# Interface mutations in a minibinder against a Planctomycetales protein

The target is the carboxypeptidase regulatory-like domain-containing protein from Planctomycetales bacterium.

Target sequence: MPLLDRRIGLVIAALIASFAGCGPPEYCRVSGIVTHNGKPVPFLQIRLAPVILDSGRPPLAMSDKDGKFEMTTGRTVGVKNGEYTVHIEDPVAVDGAKTSTDPDYLYCVDKYSPKNSALKLTIDHHLDNFELVLE

Starting binder sequence: MDPEEYRFFLYLAKNSPDRKLAERLVRLFESVDGEINARNVVMMGIHHLYNRIKKKRPELEEIYKRIMSR

This is the structural model for those sequences.
């Protein structure tokens, strides 16, 4: 029993040390570029709708002229770890007003709208230089 | 926020022939949190509002191109 007891003790200590150093960050950086058909999509609103509803503010970003984005949650840079549905919107459209004639833009806003989107995203680590692909 | 970008956004919003778009962009700017989102709304606003007025105001092209090249 002495050699087996020593091996069991070392395994337990290693497991305890692993758990002590492990844990996902509460807020993960999520930044990168949003694309469709390999091309950047500028000036989109990206909202992450939590799969498990909470009272917190949904993570949000606006893509820039080059399709680049950085997610924020209120004034905090980043996204609380969790599972999300990706919602895409034209943030300046109102009641049938069109702000774009680009069919690729209009396609993305329609397919990934809050009503239609089935695009899931799990946030459990930092995502830097992430490509958000809108198929 | 860069004062040139912000002032140009406000100037375009004030002078836009598309009043619903201008009002929507100003409200969107007022509603977002954080410097990153605020700047991205300003740049999106400059893009949309300039394209509504560019034929009437061709002298604005130089400022627009300088800002959008950043």

Every structure and binding outcome described here is predicted by computation rather than measured.

## The binder helices facing target Lys65, Phe43 and Val92

The first round mutates binder Met68, which lies in helix 4 against target Lys65, to Tyr. Set against the starting design, the variant is indistinguishable in predicted binding. The tyrosine rests on the same lysine, which suggests that a ring and a flexible chain cover its aliphatic stem about equally well. The starting sequence remains the working design.

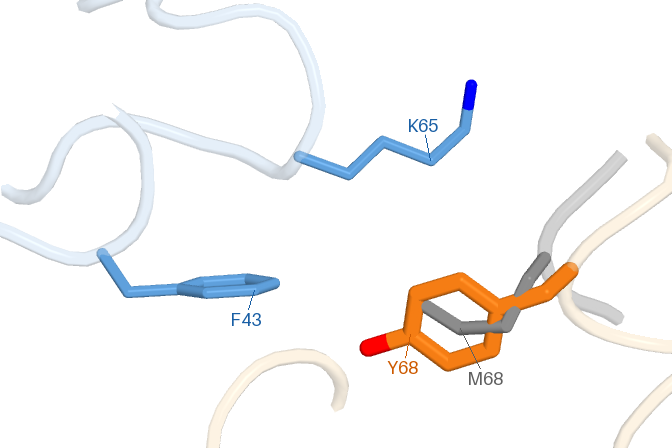
Binder Met68 to Tyr, with the old side chain in gray, the new one in orange and target Phe43 and Lys65 in blue. In every panel, a dashed line is a polar contact in that particular model; the text follows the consensus of the predictions, so the two can differ.

The next round changes His47 to Ile, at a site in binder helix 3 that touches target Phe43. Upon this mutation, the complex is predicted to form far less readily, and His47 stays. Isoleucine still meets Phe43, but contacts shift elsewhere: binder Asn37 gains hydrogen bonds to the backbone of target Leu60 and Met62, while binder Leu28 and Met68 leave target Met62 and Lys65, respectively. A branched side chain may seat the helix differently from a flat imidazole.

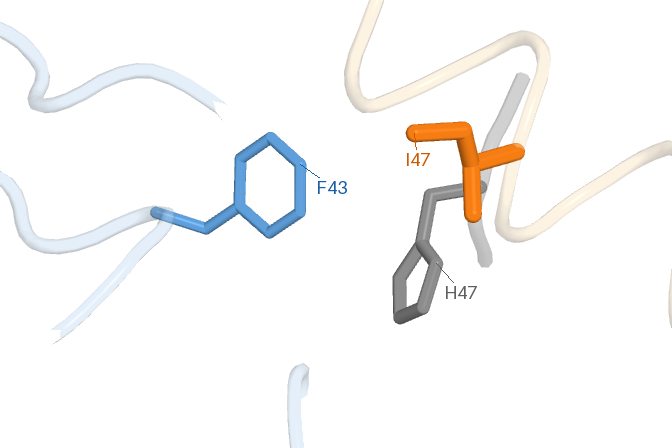
Binder His47 to Ile, beside target Phe43.

In binder helix 2, Leu25 rests on target Val92 and is mutated to Phe. The mutation appears to improve predicted binding, and it enters the working design. Phe25 keeps the Val92 contact and binder Leu28 now joins it, although binder Arg24 loses its hydrogen bond to the backbone of target Pro91. In this background, fuller hydrophobic cover of the valine may outweigh that loss.

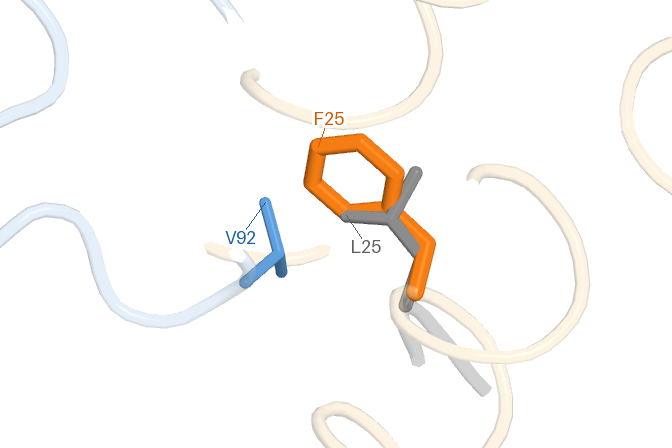
Binder Leu25 to Phe, beside target Val92.

Arg52, in binder helix 3, only grazes target Lys98 and Thr99, and is changed to Lys. With lysine in place, the target is expected to be engaged far less well than by the working design, which keeps Arg52. Lysine makes no lasting target contact, and binder Leu28 slips from target Val92. Since the charge is conserved, positive charge alone seems insufficient here.

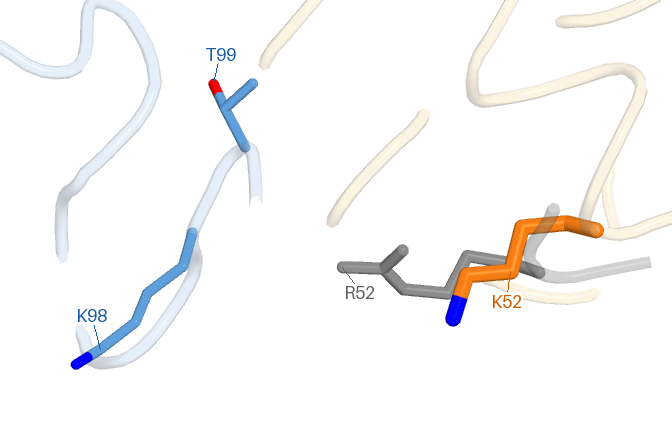
Binder Arg52 to Lys, near target Lys98 and Thr99.

The following round takes binder Met44 to Gln, replacing a helix 3 side chain that lies against target Phe43 and Pro91. Computed binding is greatly weakened relative to the working design, so methionine is retained. Glutamine touches target Phe43 and Met62 and hydrogen-bonds to the backbone of Ser63, but gives up Pro91. The new bond probably cannot repay the cost of placing an amide among nonpolar groups.

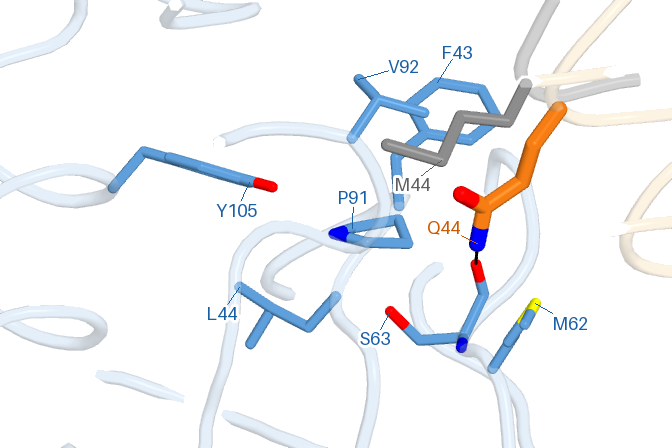
Binder Met44 to Gln, among target residues including Phe43, Met62, Ser63 and Pro91.

Binder Phe25, in contact with target Val92, is next mutated to Lys. Compared with the working design, this variant has far inferior predicted binding and is dropped. Lysine leaves Val92 and merely brushes target Thr99, while binder Leu28 and Met44 lose target Val92 and Pro91, respectively. A charged group likely disrupts the hydrophobic cluster around this target loop.

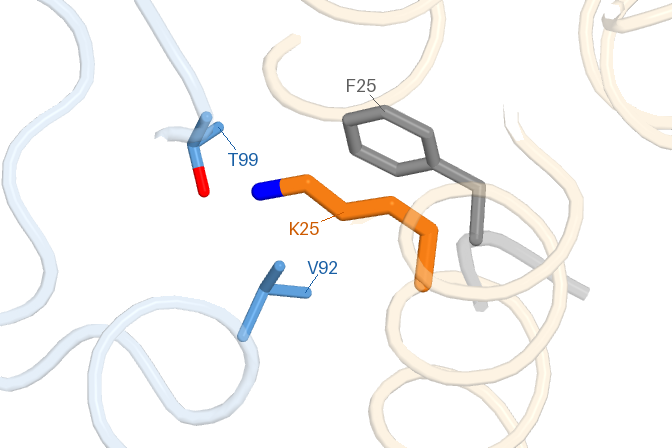
Binder Phe25 to Lys, with target Val92 and Thr99.

## The binder loop and helix 3

Asp33, in the binder loop before helix 3, forms a salt bridge with target Arg57 and touches target Gly74. Upon its mutation to Asn, the modelled complex forms less readily, and Asp33 is kept. Asparagine preserves the Gly74 contact but offers Arg57 a neutral hydrogen bond. The cost may reflect the lost charge or the fit of the amide in this particular loop, and the round does not separate the two.

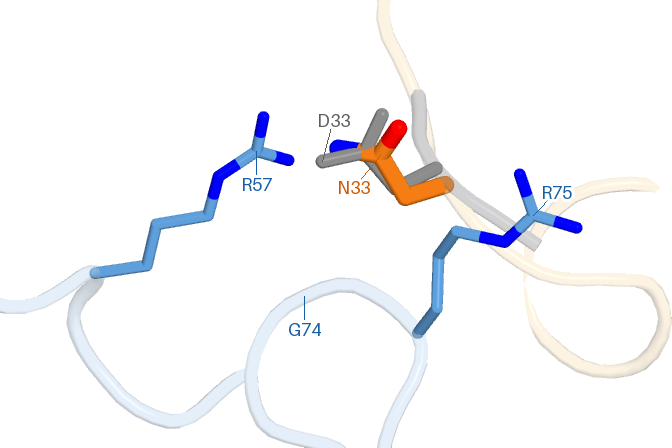
Binder Asp33 to Asn, with target Arg57, Gly74 and Arg75.

Binder Arg52, at the fringe of target Lys98 and Thr99, is now changed to Met. This appears to impair predicted binding severely and is not carried forward. Methionine finds no stable partner on the target, and binder Leu28 again parts from target Val92. A long nonpolar chain seems unable to stand in for arginine.

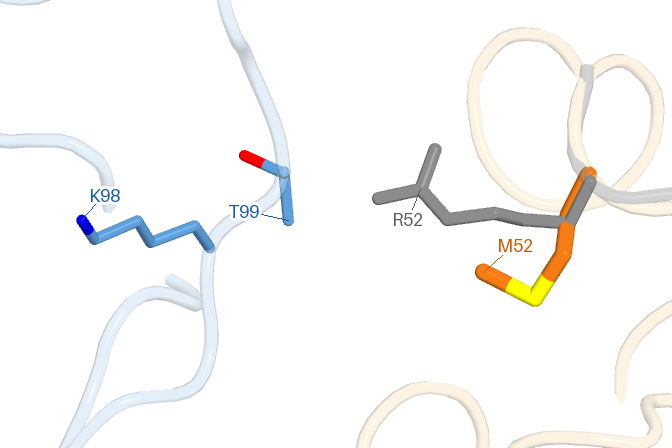
Binder Arg52 to Met, near target Lys98 and Thr99.

Early in binder helix 3, Ile36 lies against target Glu70 and is mutated to Leu. With this isomer in place, predicted engagement of the target is far worse than for the working design, so Ile36 remains. Leucine still touches Glu70, and binder Met44 adds a contact with target Met62. These contacts do not explain the loss.

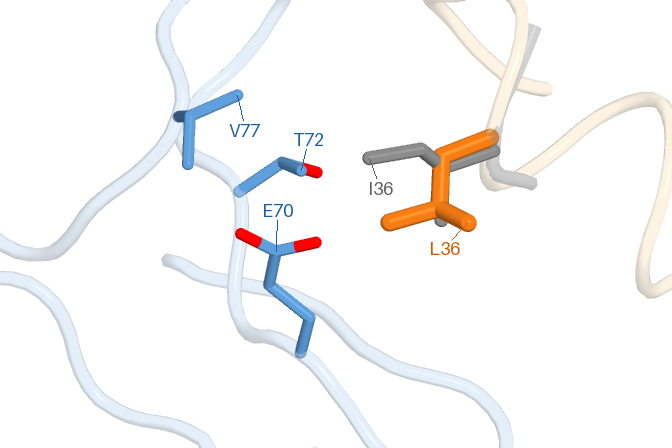
Binder Ile36 to Leu, with target Glu70, Thr72 and Val77.

Another round changes binder Gly34, a loop residue with no persistent target contact, to Ser. The predicted outcome is improved binding relative to the working design, and Ser34 is carried forward alongside Phe25. Serine sits against target Thr72 and hydrogen-bonds to it, while binder Asn37 gains a hydrogen bond to the backbone of target Leu60. The small polar side chain plausibly uses an available partner and may also steady the loop.

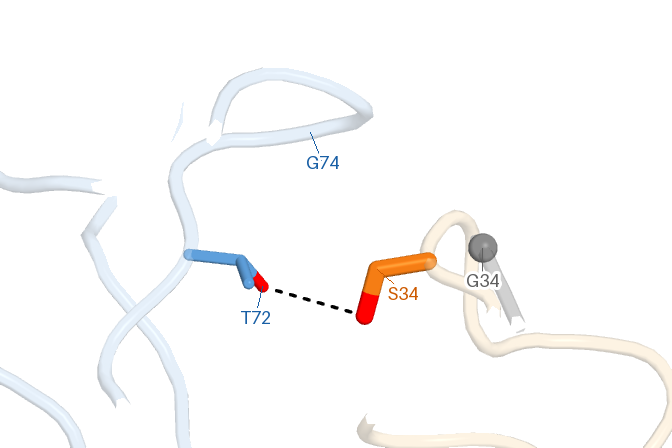
Binder Gly34 to Ser, with target Thr72 and Gly74.

## Around target Val92, Thr99 and Phe43

With Ser34 present, binder Phe25, still resting on target Val92, is changed back to Leu. Set against the working design, the variant shows about the same predicted binding, and Phe25 stays. Leucine holds Val92 and binder Met44 now reaches it, whereas binder Leu28 lets go of it and binder His48 loses its hydrogen bond and packing with target Thr99. The advantage of phenylalanine thus seems to depend on background, and the Leu28 contact with Val92 appears dispensable.

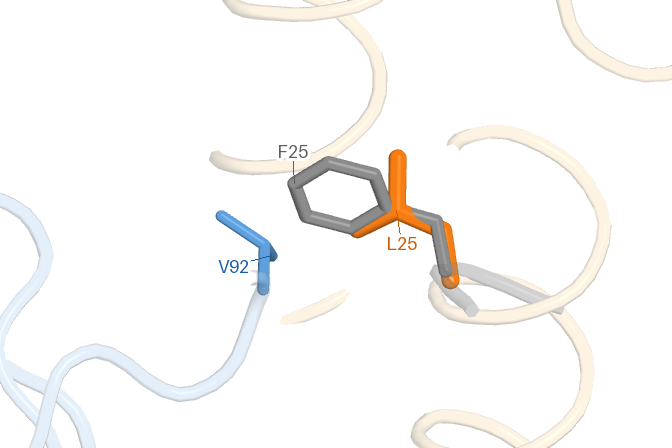
Binder Phe25 to Leu, beside target Val92.

Binder Arg52, with its marginal approach to target Lys98 and Thr99, is then mutated to Tyr. The complex is predicted to form less readily, and arginine is retained. Tyrosine has no sustained target contact, and binder Asn40 stops packing against target Met62. The guanidinium group may matter to the binder's own structure, but its faint interface contacts do not explain why it outperforms lysine, methionine and tyrosine.

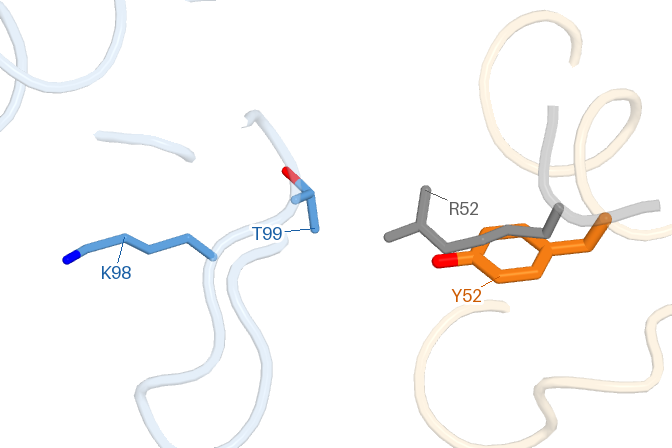
Binder Arg52 to Tyr, near target Lys98 and Thr99.

The next mutation is binder His47 to Val, opposite its contact partner, target Phe43. It appears to impair modelled binding greatly and is discarded. Valine still touches Phe43, while binder Leu28 loses target Val92. Like isoleucine, valine is β-branched, and it may suit both the helix and the neighbouring aromatic ring less well than histidine does.

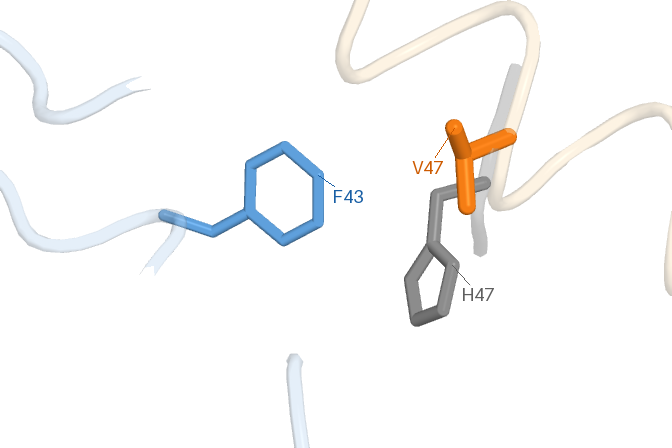
Binder His47 to Val, beside target Phe43.

## Target Arg57 and the surface from Phe43 to Lys65

Binder Asp33, paired with target Arg57 and touching target Gly74, is mutated to Ser. With serine in place, the target is expected to be engaged about as well as by the working design, which keeps Asp33. Serine hydrogen-bonds to Arg57 and retains Gly74. Elsewhere, binder Arg24 bonds to the backbone of target Ala93, and binder Met44 reaches target Met62. The salt bridge therefore seems replaceable, perhaps helped by these gains. Asparagine was tried before Ser34 was adopted, so the two neutral residues are not strictly comparable.

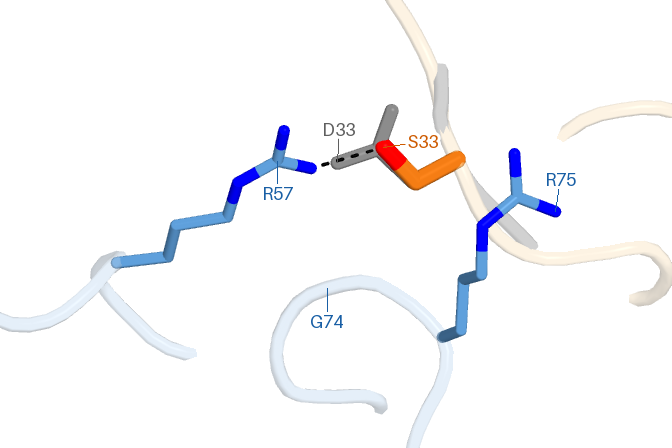
Binder Asp33 to Ser, with target Arg57, Gly74 and Arg75.

Met43, in binder helix 3, only skims target Phe43 and is changed to Arg. Computed binding is weakened relative to the working design, and Met43 stays. Arginine settles on no target residue, and the backbone hydrogen bond from binder Arg70 to target Lys65 disappears. Added positive charge may be unwelcome near that lysine, although the evidence is indirect.

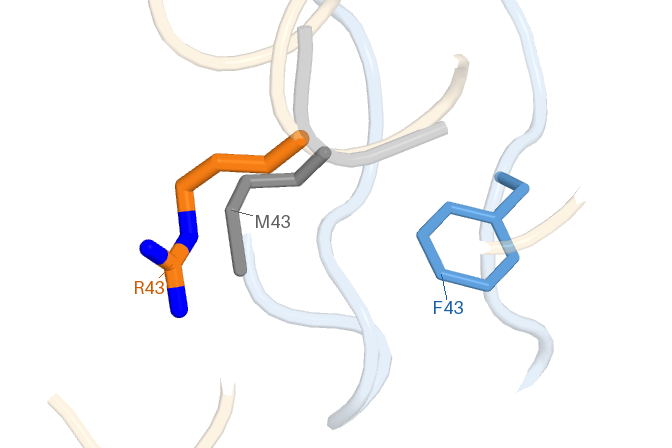
Binder Met43 to Arg, near target Phe43.

Binder His47, lying against target Phe43, is now mutated to Glu. When the variant is compared with the working design, its predicted binding is far inferior, and histidine is kept. Glutamate maintains the Phe43 contact, while binder Leu28 leaves target Val92. Because glutamate is not β-branched, branching cannot explain all the losses here. Every replacement lacks a ring, which suggests that Phe43 favors a flat, aromatic partner.

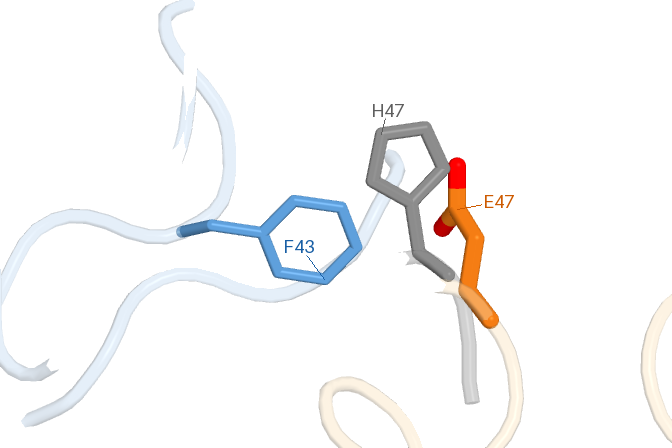
Binder His47 to Glu, beside target Phe43.

At the binder's C terminus, Arg70 hydrogen-bonds through its backbone to target Lys65. Upon its mutation to Tyr, the complex is expected to form less readily, so Arg70 remains. Tyrosine makes only glancing contact with Lys65, and the hydrogen bond is gone. The side chain probably acts indirectly, by influencing where the terminal backbone lies.

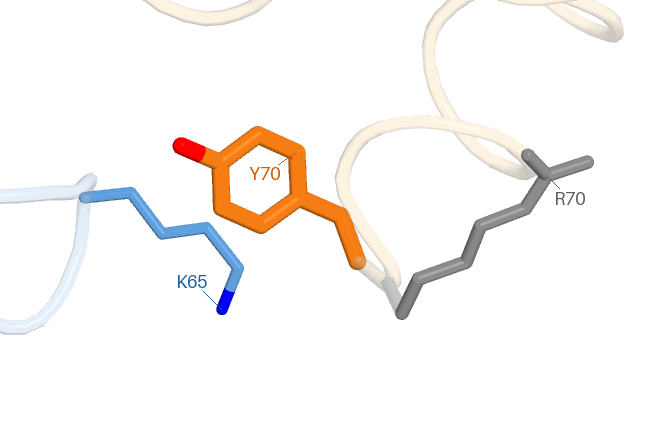
Binder Arg70 to Tyr, near target Lys65, with the old binder superimposed on the new pose.

## The interface as a whole

The best design overall carries Leu25 to Phe and Gly34 to Ser. Its predicted binding is far better than that of the starting design, and its interface is modelled with confidence.

Final binder sequence: MDPEEYRFFLYLAKNSPDRKLAERFVRLFESVDSEINARNVVMMGIHHLYNRIKKKRPELEEIYKRIMSR

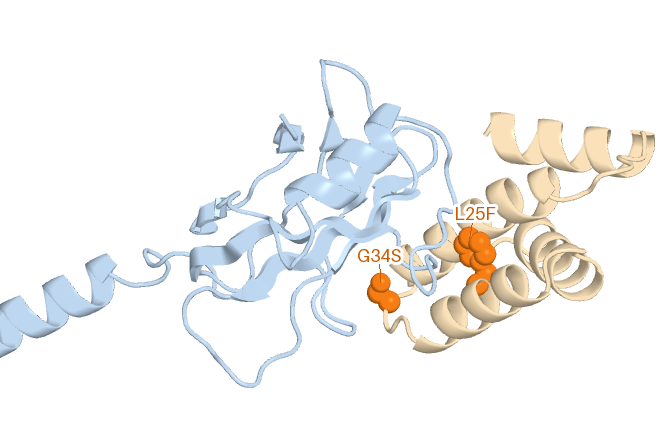
The whole final complex, with the target in pale blue, the binder in pale orange and the side chains that differ from the start as orange spheres.

The predictions favor a binder that covers target Phe43, Met62, Pro91 and Val92 with largely nonpolar side chains. Binder Leu21, Phe25, Leu28, Val41 and Met44 supply this surface, with His47 against Phe43. Position 25 accepts Phe or, with Ser34 present, Leu, but not Lys. Position 44 favors methionine over polar glutamine, and position 47 favors the histidine ring over Ile, Val or Glu.

Beside this patch, the predictions favor short hydrogen-bonding side chains on the binder: Ser34 for target Thr72, and Asp or Ser at position 33 for target Arg57, where Asn fares worse in the background tested. Binder Asn37, Asn40 and His48 also bond to the target backbone, although no round tests them.

Finally, the predictions favor keeping binder Ile36, Met43, Arg52 and Arg70, however modest their contacts look. Neither chemical similarity nor a peripheral position should be taken to make a mutation safe, since Ile36 to Leu and Arg52 to Lys both bring large losses in predicted binding.